# An antibody against a Xanthomonadales carrier domain

The surface this antibody covers is a largely hydrophobic helix face, with acidic residues toward one end and polar loops near the other. It belongs to a carrier domain-containing protein from Xanthomonadales. All structures and binding outcomes here come from computer prediction, not from measurement.

Target sequence: MQGEHDVPGHTESIEALIIDILTRTSDPPAPVTKSTALLDLMNSIGMVIAMAEIQDALQVTLEPCSLIEAFQCATVADLAAIFEMSAHASSAPTEK

Starting antibody Fv: VH: EVKLVESGGGLVQPGGSLTLSCATSGFTSNVHAEYWVRQTPEKRLEWVAYIISILDLIYYSDAVKGRFTISRDNAKNTLFLQMSRLKSEDTAVYYCARFKSSYLAYWGQGTSVTVSS VL: DVVMTQTPLSLPVSLGDQASISCRSSQSVTNSGGTSFLHWYLQKPGQSPKLLIYKGSNRASGVPDRFSGSGSGTDFTLKISRVEAEDLGVYFCSQSLGLDSFTFGGGTKLEIK

This is the structural model for those sequences.
């Protein structure tokens, strides 16, 4: 039963959402892919906004250490991996 | 389409106060990155303040720190600039503008503020 | 702050002429990946500024291909291959690299001879 909870493709699904958000928010001159360098898309303010848009779209709030890692990512794929880890943690039951 | 409309400009004496409003619409995101930019009588463009609404991040240029307050009513999609202790140097056309990517993609038509005795 | 310097301040032209406007920054506005955070705005008479070129060379939506941007580092150029009446106004360059917010050039007025 544990394997059914971690369906392959979560990173690809989150990755696709991130690619869609970045495409709409950065006006890229070429299609955004998983290997696209984030520094080619936006400045520091743009990155802050992109993180906020991704967190809102996924209904996830990154912990401070994960947010720091996200700002240091080189590529879209790296960023997707950080959000994938956070999305899995958020799906765990939380005690009131 | 994205639309921004400023209002609230006028003539005011030095030391006075004025509040500008900017009605915003046509966006597809809950994250609002919006600026006040002013154009002086010499036609120079200067950023004044900006807000990133969902994060409550607010920044001011050195020229206006401590005198101006930017805020946003997210329910009404209205950006504000409360200006106090106005100086003749604050005379300008004030634009609201919306950030996209790394630039100001959308601008209102501006509202004029004149500070004169 | 990054100081943006435009030349010329005024550029008189005849319709159909080529026009060239220069923008120089006090520091590089090109990041380590080679992307330039340098943008051009056009303010037509009686209007607000509108984005024309972003990230050095990319035309904003609806901008005709007679407009082109080029350059890197500290030196950038906007060219108009054939000036039309709707192109008249004041052109501003702007930078947005780093944590500082926008700084703008002083403007170049494109006007009829």
């Amino acid at each position: 039963m544990q394997g059914e909870h971690d369906v392959p493709g979560h990173t690809e699904s989150i990755e696709a959402l991130i690619i869609d958000i970045l495409t709409r928010t950065s006006d890229p001159p070429a299609p955004v892919t998983k290997s696209t360098a984030l520094l080619d898309l936006m400045n520091s303010i743009g990155m802050v906004i992109a993180m906020a848009e991704i967190q809102d779209a996924l209904q996830v709030t990154l912990e401070p250490c994960s947010l720091i890692e996200a700002f240091q990512c080189a590529t879209v794929a790296d960023l997707a991996a950080i959000f994938e880890m956070s999305a899995h943690a958020s799906s765990a039951p939380t005690e009131k | 389409e994205v639309k921004l409309v400023e209002s609230g400009g006028g003539l005011v004496q030095p030391g006075g106060s004025l509040t500008l409003s900017c009605a915003t619409s046509g966006f597809t995101s809950n994250v609002h990155a919006e600026y006040w930019v002013r154009q002086t009588p010499e036609k120079r463009l200067e950023w004044v303040a900006y807000i990133i609404s969902i994060l409550d991040l607010i920044y001011y240029s050195d020229a206006v720190k401590g005198r101006f307050t930017i805020s946003r009513d997210n329910a009404k999609n209205t950006l504000f600039l409360q200006m106090s202790r106005l100086k003749s140097e604050d005379t300008a056309v004030y634009y609201c503008a919306r950030f996209k990517s790394s630039y100001l993609a959308y601008w209102g038509q501006g509202t004029s503020v004149t500070v004169s005795s | 702050d990054v100081v943006m310097t435009q030349t010329p301040l005024s550029l008189p032209v005849s319709l159909g002429d080529q026009a060239s406007i220069s923008c120089r920054s006090s520091q590089s506005v090109t990041n380590s990946g080679g992307t330039s955070f340098l943008h051009w705005y056009l303010q037509k008479p009686g209007q607000s500024p509108k984005l024309l070129i972003y990230k050095g060379s990319n035309r904003a939506s609806g901008v005709p291909d007679r407009f082109s941007g080029s350059g890197s580092g500290t030196d950038f150029t906007l060219k108009i291959s054939r000036v039309e009446a709707e192109d008249l106004g004041v052109y501003f360059c702007s930078q947005s690299l780093g944590l500082d917010s926008f700084t703008f050039g002083g403007g170049t007025k494109l006007e009829i001879k």

Numbering runs sequentially along each chain. Antibody residues are marked heavy or light, and unmarked residues are the target's. Each variant is made from, and compared with, the best design so far, called the template.

## The helix face and its borders

The first variant is heavy Y35H + L55V. Heavy Tyr35 only grazes Ile45, while heavy Leu55 rests against Ala52. The prediction comes out about level, so the starting design remains the template. The histidine finds no steady contact and the valine merely brushes Val48 and Ala52, but neighbouring residues pick up packing, which may compensate.

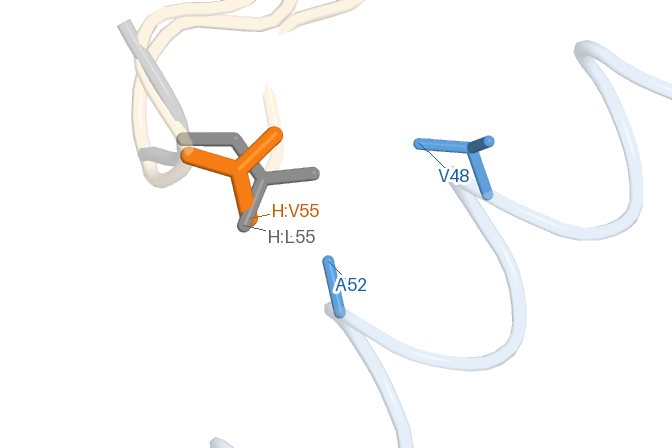
Heavy L55V beside Val48 and Ala52, with the old side chain gray, the new one orange and target residues blue. Only one of the repeated predictions is pictured each time, with dashes for its possible hydrogen bonds; only those that persist from model to model count as bonds in the text.

Heavy S29N + light K55Y replaces two hydrogen-bonding residues: heavy Ser29 bonds to Glu53, and light Lys55 to the backbone of Leu41. This variant comes out behind, with no reliable placement on the target. Either polar link could matter, and the pair cannot be separated.

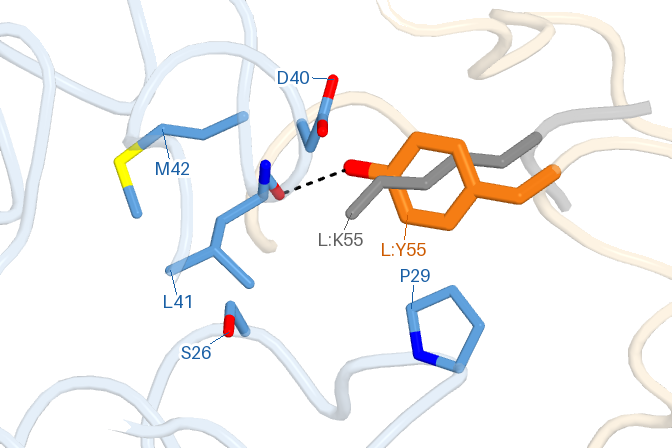
Light K55Y near Ser26, Asp40, Leu41 and Met42.

Next comes heavy I54Y + L55Y. Heavy Ile54 skims Ala52 and Asp56, and heavy Leu55 leans on Ala52. The pair comes out ahead in the prediction and becomes the template. Heavy Tyr54 lies against Ala52, Gln55 and Asp56. Heavy Tyr55 covers Val48, Ala52 and Leu67 and hydrogen-bonds to Gln55 and the Ala52 backbone. Tyrosine probably suits this mixed surface because its ring covers nonpolar atoms while its hydroxyl can reach polar ones.

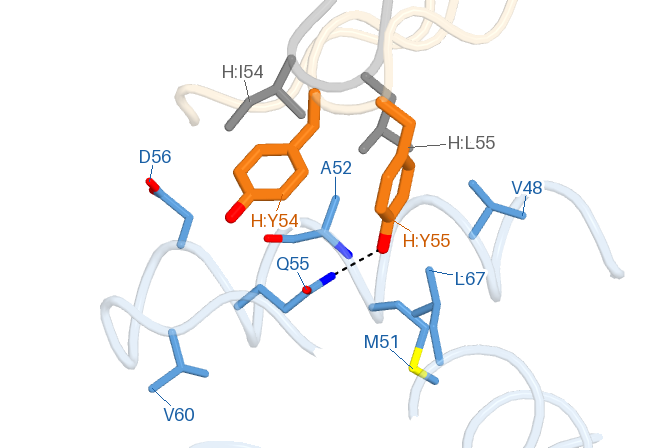
Heavy I54Y + L55Y with Val48, Ala52, Gln55, Asp56 and Leu67.

## From Asn43 along the helix

In heavy S53Q + light S96D, the heavy serine has no steady partner, while the light serine bonds to Asn43 through its own backbone. The variant falls behind the template. Light Asp96 keeps that bond and adds another to Asn43, and heavy Gln53 stays out of contact. Elsewhere, heavy Phe99 loses Ile49 and heavy Ser101 loses Ser26, so the cost may be indirect.

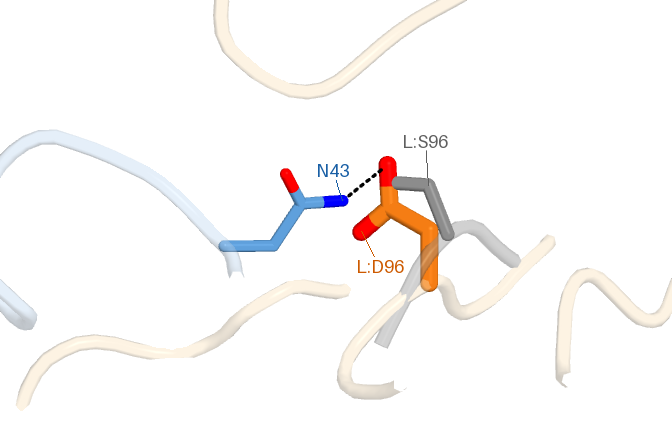
Light S96D next to Asn43.

Heavy Y54I + Y55L + light F37Y restores the original residues where the tyrosines cover the Ala52 patch, and adds a hydroxyl to light Phe37, which sits against Met42 and Asn43. The prediction puts it far behind, without a dependable binding arrangement. Losing the tyrosines is the likeliest cause, though the light change may contribute.

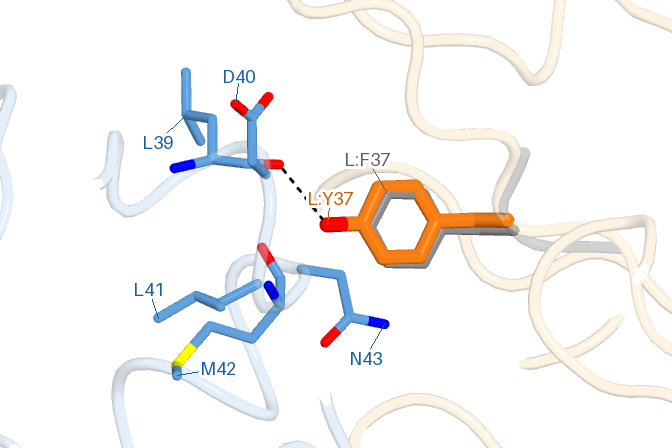
Light F37Y beside the stretch from Leu39 to Asn43.

Heavy N30G + A33W + light K55T alters three separate spots. Heavy Asn30 brushes Asp56, heavy Ala33 meets Ile49, and light Lys55 bonds to the backbones of Ser26 and Leu41. This one lands far behind, and its position on the target is uncertain. Tryptophan may be too large for a space that alanine fills, but the lysine's bonding group is gone too.

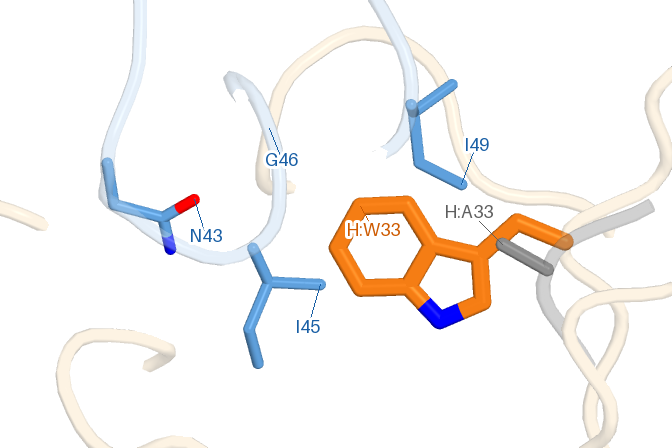
Heavy A33W with Asn43, Ile45, Gly46 and Ile49.

Heavy F99E + light F37L + L99Q takes on three nonpolar residues. Heavy Phe99 covers Ile45, Gly46 and Ile49, light Phe37 lies against Met42 and Asn43, and light Leu99 grazes Ser44. It comes out far behind, with no trustworthy model of the complex. Burying a charge against isoleucines is costly, which makes the glutamate a plausible, though untested, culprit.

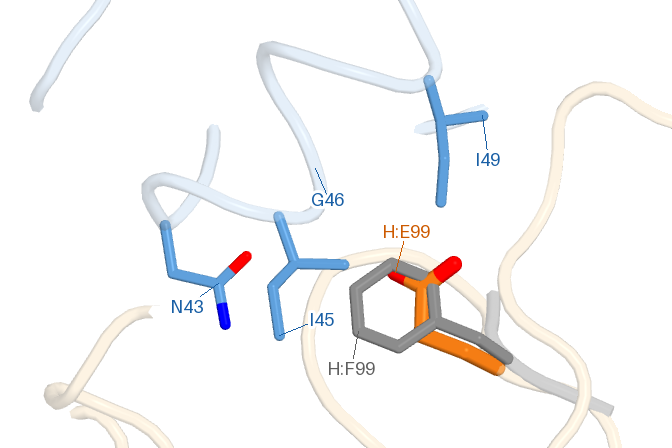
Heavy F99E, laid onto the template's pose, near Asn43, Ile45, Gly46 and Ile49.

With heavy N30D + Y55M, the residues replaced are the asparagine skimming Asp56 and the tyrosine that spans Val48, Ala52 and Leu67 and bonds to Gln55. The result is far behind the template, and the prediction cannot place the antibody with confidence. Methionine lacks both ring and hydroxyl, and the new aspartate could repel Asp56.

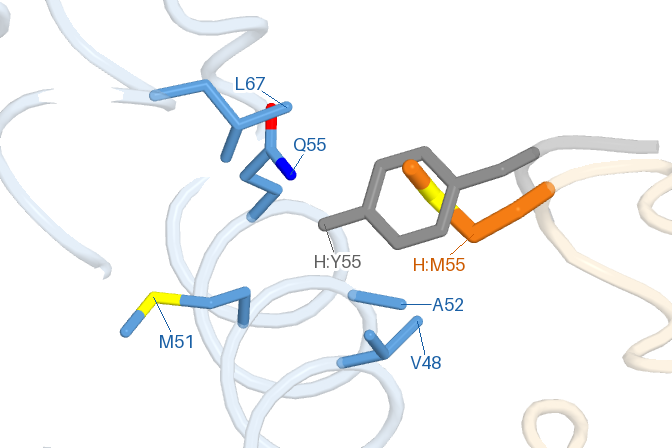
Heavy Y55M with Val48, Met51, Ala52, Gln55 and Leu67.

## The stretch from Asp40 to Ser44

Heavy S102D + light S96D + G98W centres on Asn43. Heavy Ser102 touches it lightly, light Ser96 bonds to it through the backbone, and light Gly98 has no steady contact. The trio comes out ahead, and all three changes enter the template. Heavy Asp102 now nestles against Asn43 and bonds to it through its backbone, light Asp96 keeps its backbone bond, and light Trp98 just brushes Ser44. A closer fit around Asn43 may explain the gain. Light S96D also appeared in a variant that fell behind, so its own effect is unclear.

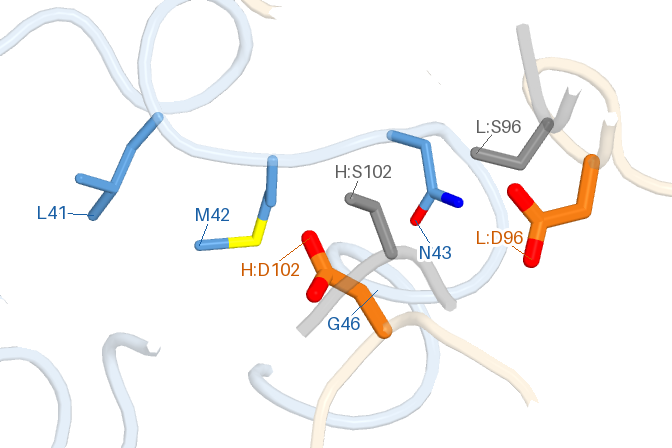
Heavy S102D + light S96D around Leu41, Met42, Asn43 and Gly46.

Light G33P + D96G changes two residues that bond through their backbones, light Gly33 to Asp40 and light Asp96 to Asn43. It comes out behind. Light Gly96 keeps its bond, but proline has no backbone NH to donate and simply rests against Asp40. Light Ser32 also loses its bond to Asp40, and light Leu97 its bond to Ser44, suggesting that both loops sit less well.

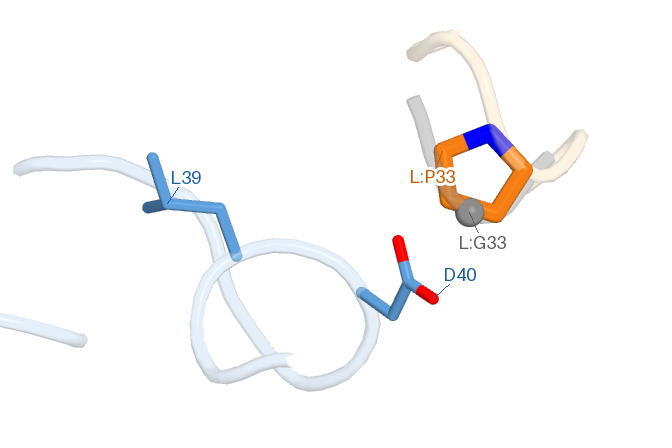
Light G33P beside Leu39 and Asp40.

In light T35I + F37P, the threonine is in slight contact with Asp40 and the phenylalanine lies against Met42 and Asn43. The prediction is roughly a tie, and the template stays. Light Ile35 settles against Asp40 and Leu41, while light Pro37 keeps only Asn43, and heavy Asp102 shifts from Asn43 to Gly46. The new packing may offset those losses.

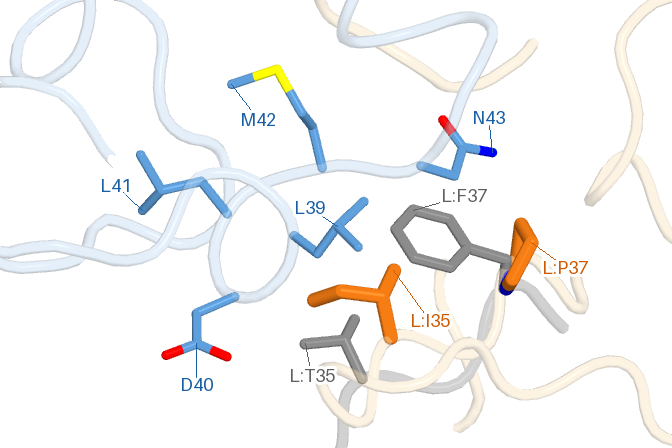
Light T35I + F37P along Leu39 to Asn43.

## The acidic edges and the central isoleucines

Heavy S29R + F99G replaces the serine bonded to Glu53 and the ring covering Ile45 and Ile49. The variant trails in the prediction. Heavy Arg29 forms a salt bridge with Glu53, but heavy Gly99 has no steady contact, and heavy Ala33 loses Ile49. An exposed salt bridge probably cannot repay the loss of central hydrophobic packing, if the arginine helps at all.

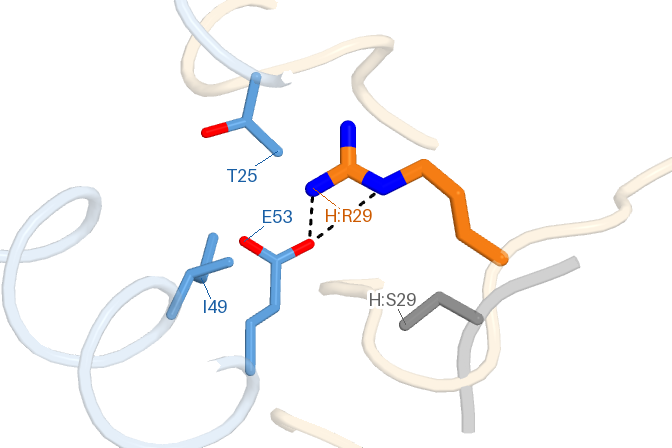
Heavy S29R with Thr25, Ile49 and Glu53.

Heavy S29T + light Y54R works on opposite edges. Heavy Ser29 bonds to Glu53, and light Tyr54, a framework residue, both lies against Asp27 and bonds to it. This comes out behind. The threonine only grazes Glu53, while the arginine forms a salt bridge with Asp27 and touches Pro28. That charge pair apparently fails to make up for the lost serine bond and tyrosine ring.

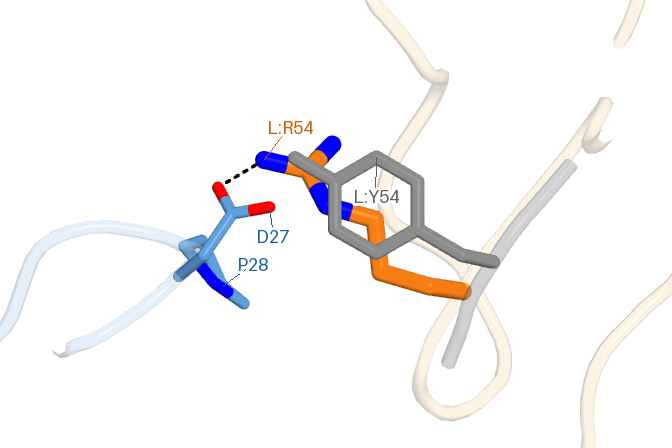
Light Y54R beside Asp27 and Pro28.

Heavy F99Y + light D100N pairs the ring over Ile45 and Ile49 with a light aspartate that has no steady target contact. The variant comes out ahead and becomes the template. Heavy Tyr99 covers the same isoleucines, light Asn100 remains out of contact, and some contacts elsewhere disappear, so the contacts do not explain the gain. Removing a negative charge could help against this acidic target.

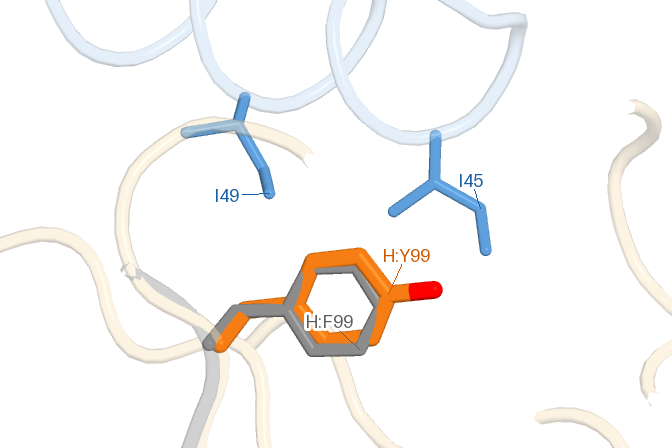
Heavy F99Y over Ile45 and Ile49.

In heavy Y35E + light F37Y, the heavy tyrosine now rests against Ile45 and the light phenylalanine against Met42 and Asn43. The outcome is about even, and neither change is kept. Heavy Glu35 has no steady contact, while light Tyr37 retains its packing and adds a bond to the Asn43 backbone. The effects may cancel. Light F37Y is tolerated here, which points more firmly to the lost heavy tyrosines in its earlier appearance.

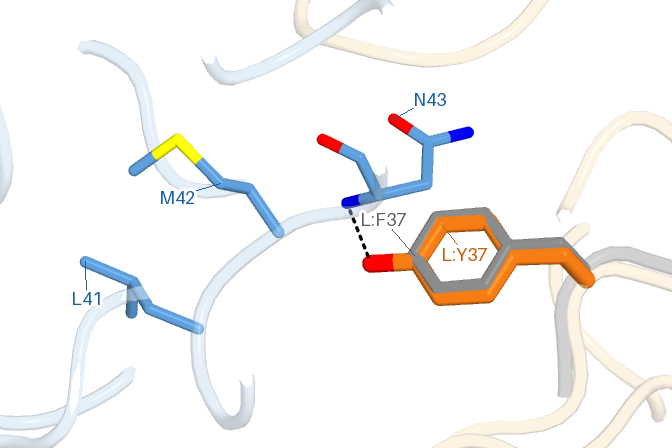
Light F37Y with Leu41, Met42 and Asn43.

## Around Val48 and Ile49

Heavy I52V + K100E + light D96F alters the isoleucine against Ile45 and Val48, the lysine salt-bridged to Asp27, and the aspartate whose backbone bonds to Asn43. The prediction leaves it far behind. Heavy Val52 reaches only Val48, although light Phe96 keeps the backbone bond and picks up Ile45. Heavy Glu100 has no steady contact, and the three heavy residues after it each lose one. Reversing the charge beside Asp27 is the likeliest cause.

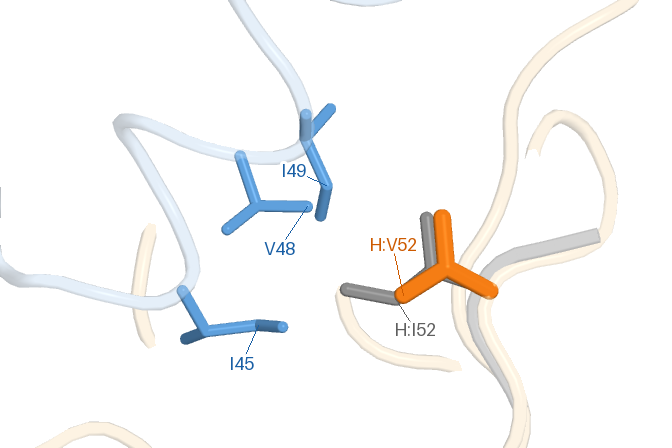
Heavy I52V near Ile45, Val48 and Ile49.

Heavy Y55F + light L97D removes the hydroxyl from a tyrosine that covers Val48, Met51, Ala52, Gln55 and Leu67 and bonds to Gln55 and the Ala52 backbone. It also replaces light Leu97, which bonds backbone to backbone with Ser44. The variant comes out behind. Heavy Phe55 keeps most of the packing but loses Leu67 and the hydrogen bonds, and light Asp97 only skims Ser44 and Ile45. Either loss could account for the drop.

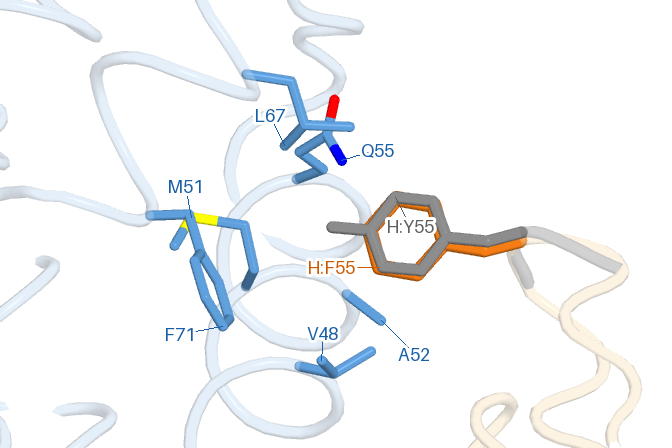
Heavy Y55F with Val48, Met51, Ala52, Gln55 and Leu67.

Heavy L57V + Y99W shrinks a leucine that brushes Val48 and enlarges the ring over Ile45 and Ile49. It falls behind in the prediction. Both new residues touch the same partners as before, so the contacts offer little explanation. Tryptophan may simply fit this space less well.

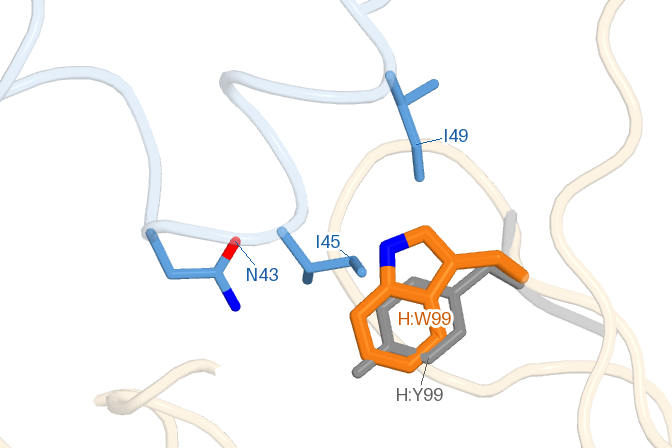
Heavy Y99W with Asn43, Ile45 and Ile49.

## What this target wants

The best design carries heavy I54Y + L55Y + F99Y + S102D and light S96D + G98W + D100N. It comes out far ahead of the start in the prediction, with moderate confidence in the modelled interface.

Its sequence: VH: EVKLVESGGGLVQPGGSLTLSCATSGFTSNVHAEYWVRQTPEKRLEWVAYIISYYDLIYYSDAVKGRFTISRDNAKNTLFLQMSRLKSEDTAVYYCARYKSDYLAYWGQGTSVTVSS VL: DVVMTQTPLSLPVSLGDQASISCRSSQSVTNSGGTSFLHWYLQKPGQSPKLLIYKGSNRASGVPDRFSGSGSGTDFTLKISRVEAEDLGVYFCSQDLWLNSFTFGGGTKLEIK

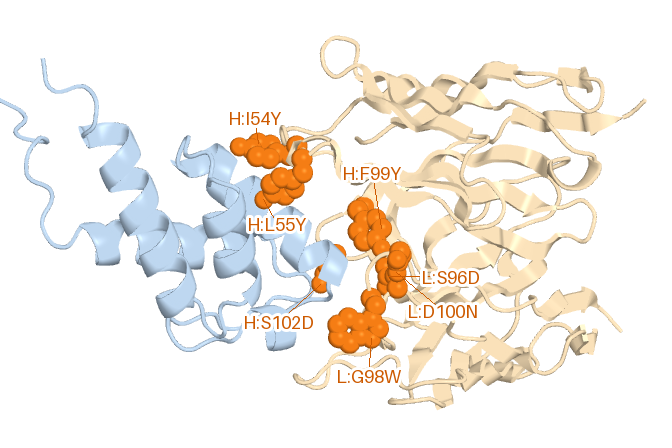
The final complex, with the target pale blue, the antibody pale orange and side chains that differ from the start as orange spheres.

The predictions favor aromatic cover along the helix: tyrosines at heavy 54 and 55 for the mixed patch around Ala52 and Gln55, and tyrosine or phenylalanine at heavy 99 for Ile45 and Ile49. Small heavy Ala33 and aliphatic heavy Ile52 complete that face.

At the edges, they favor heavy Lys100 and light Tyr54 against Asp27, and heavy Ser29 against Glu53. Asn43 and Ser44 are held largely through the backbones of heavy 102, light 96 and light 97, so loop shape probably matters there. The best design has aspartates at the first two and leucine at the third. Heavy 35 and light 37 appear more forgiving.

Since the changes always come in groups, the warnings are inferences. The predictions argue against an acid at heavy 100, glycine, glutamate or tryptophan at heavy 99, bulk at heavy 33, proline at light 33, and giving up heavy Tyr55 or light Lys55.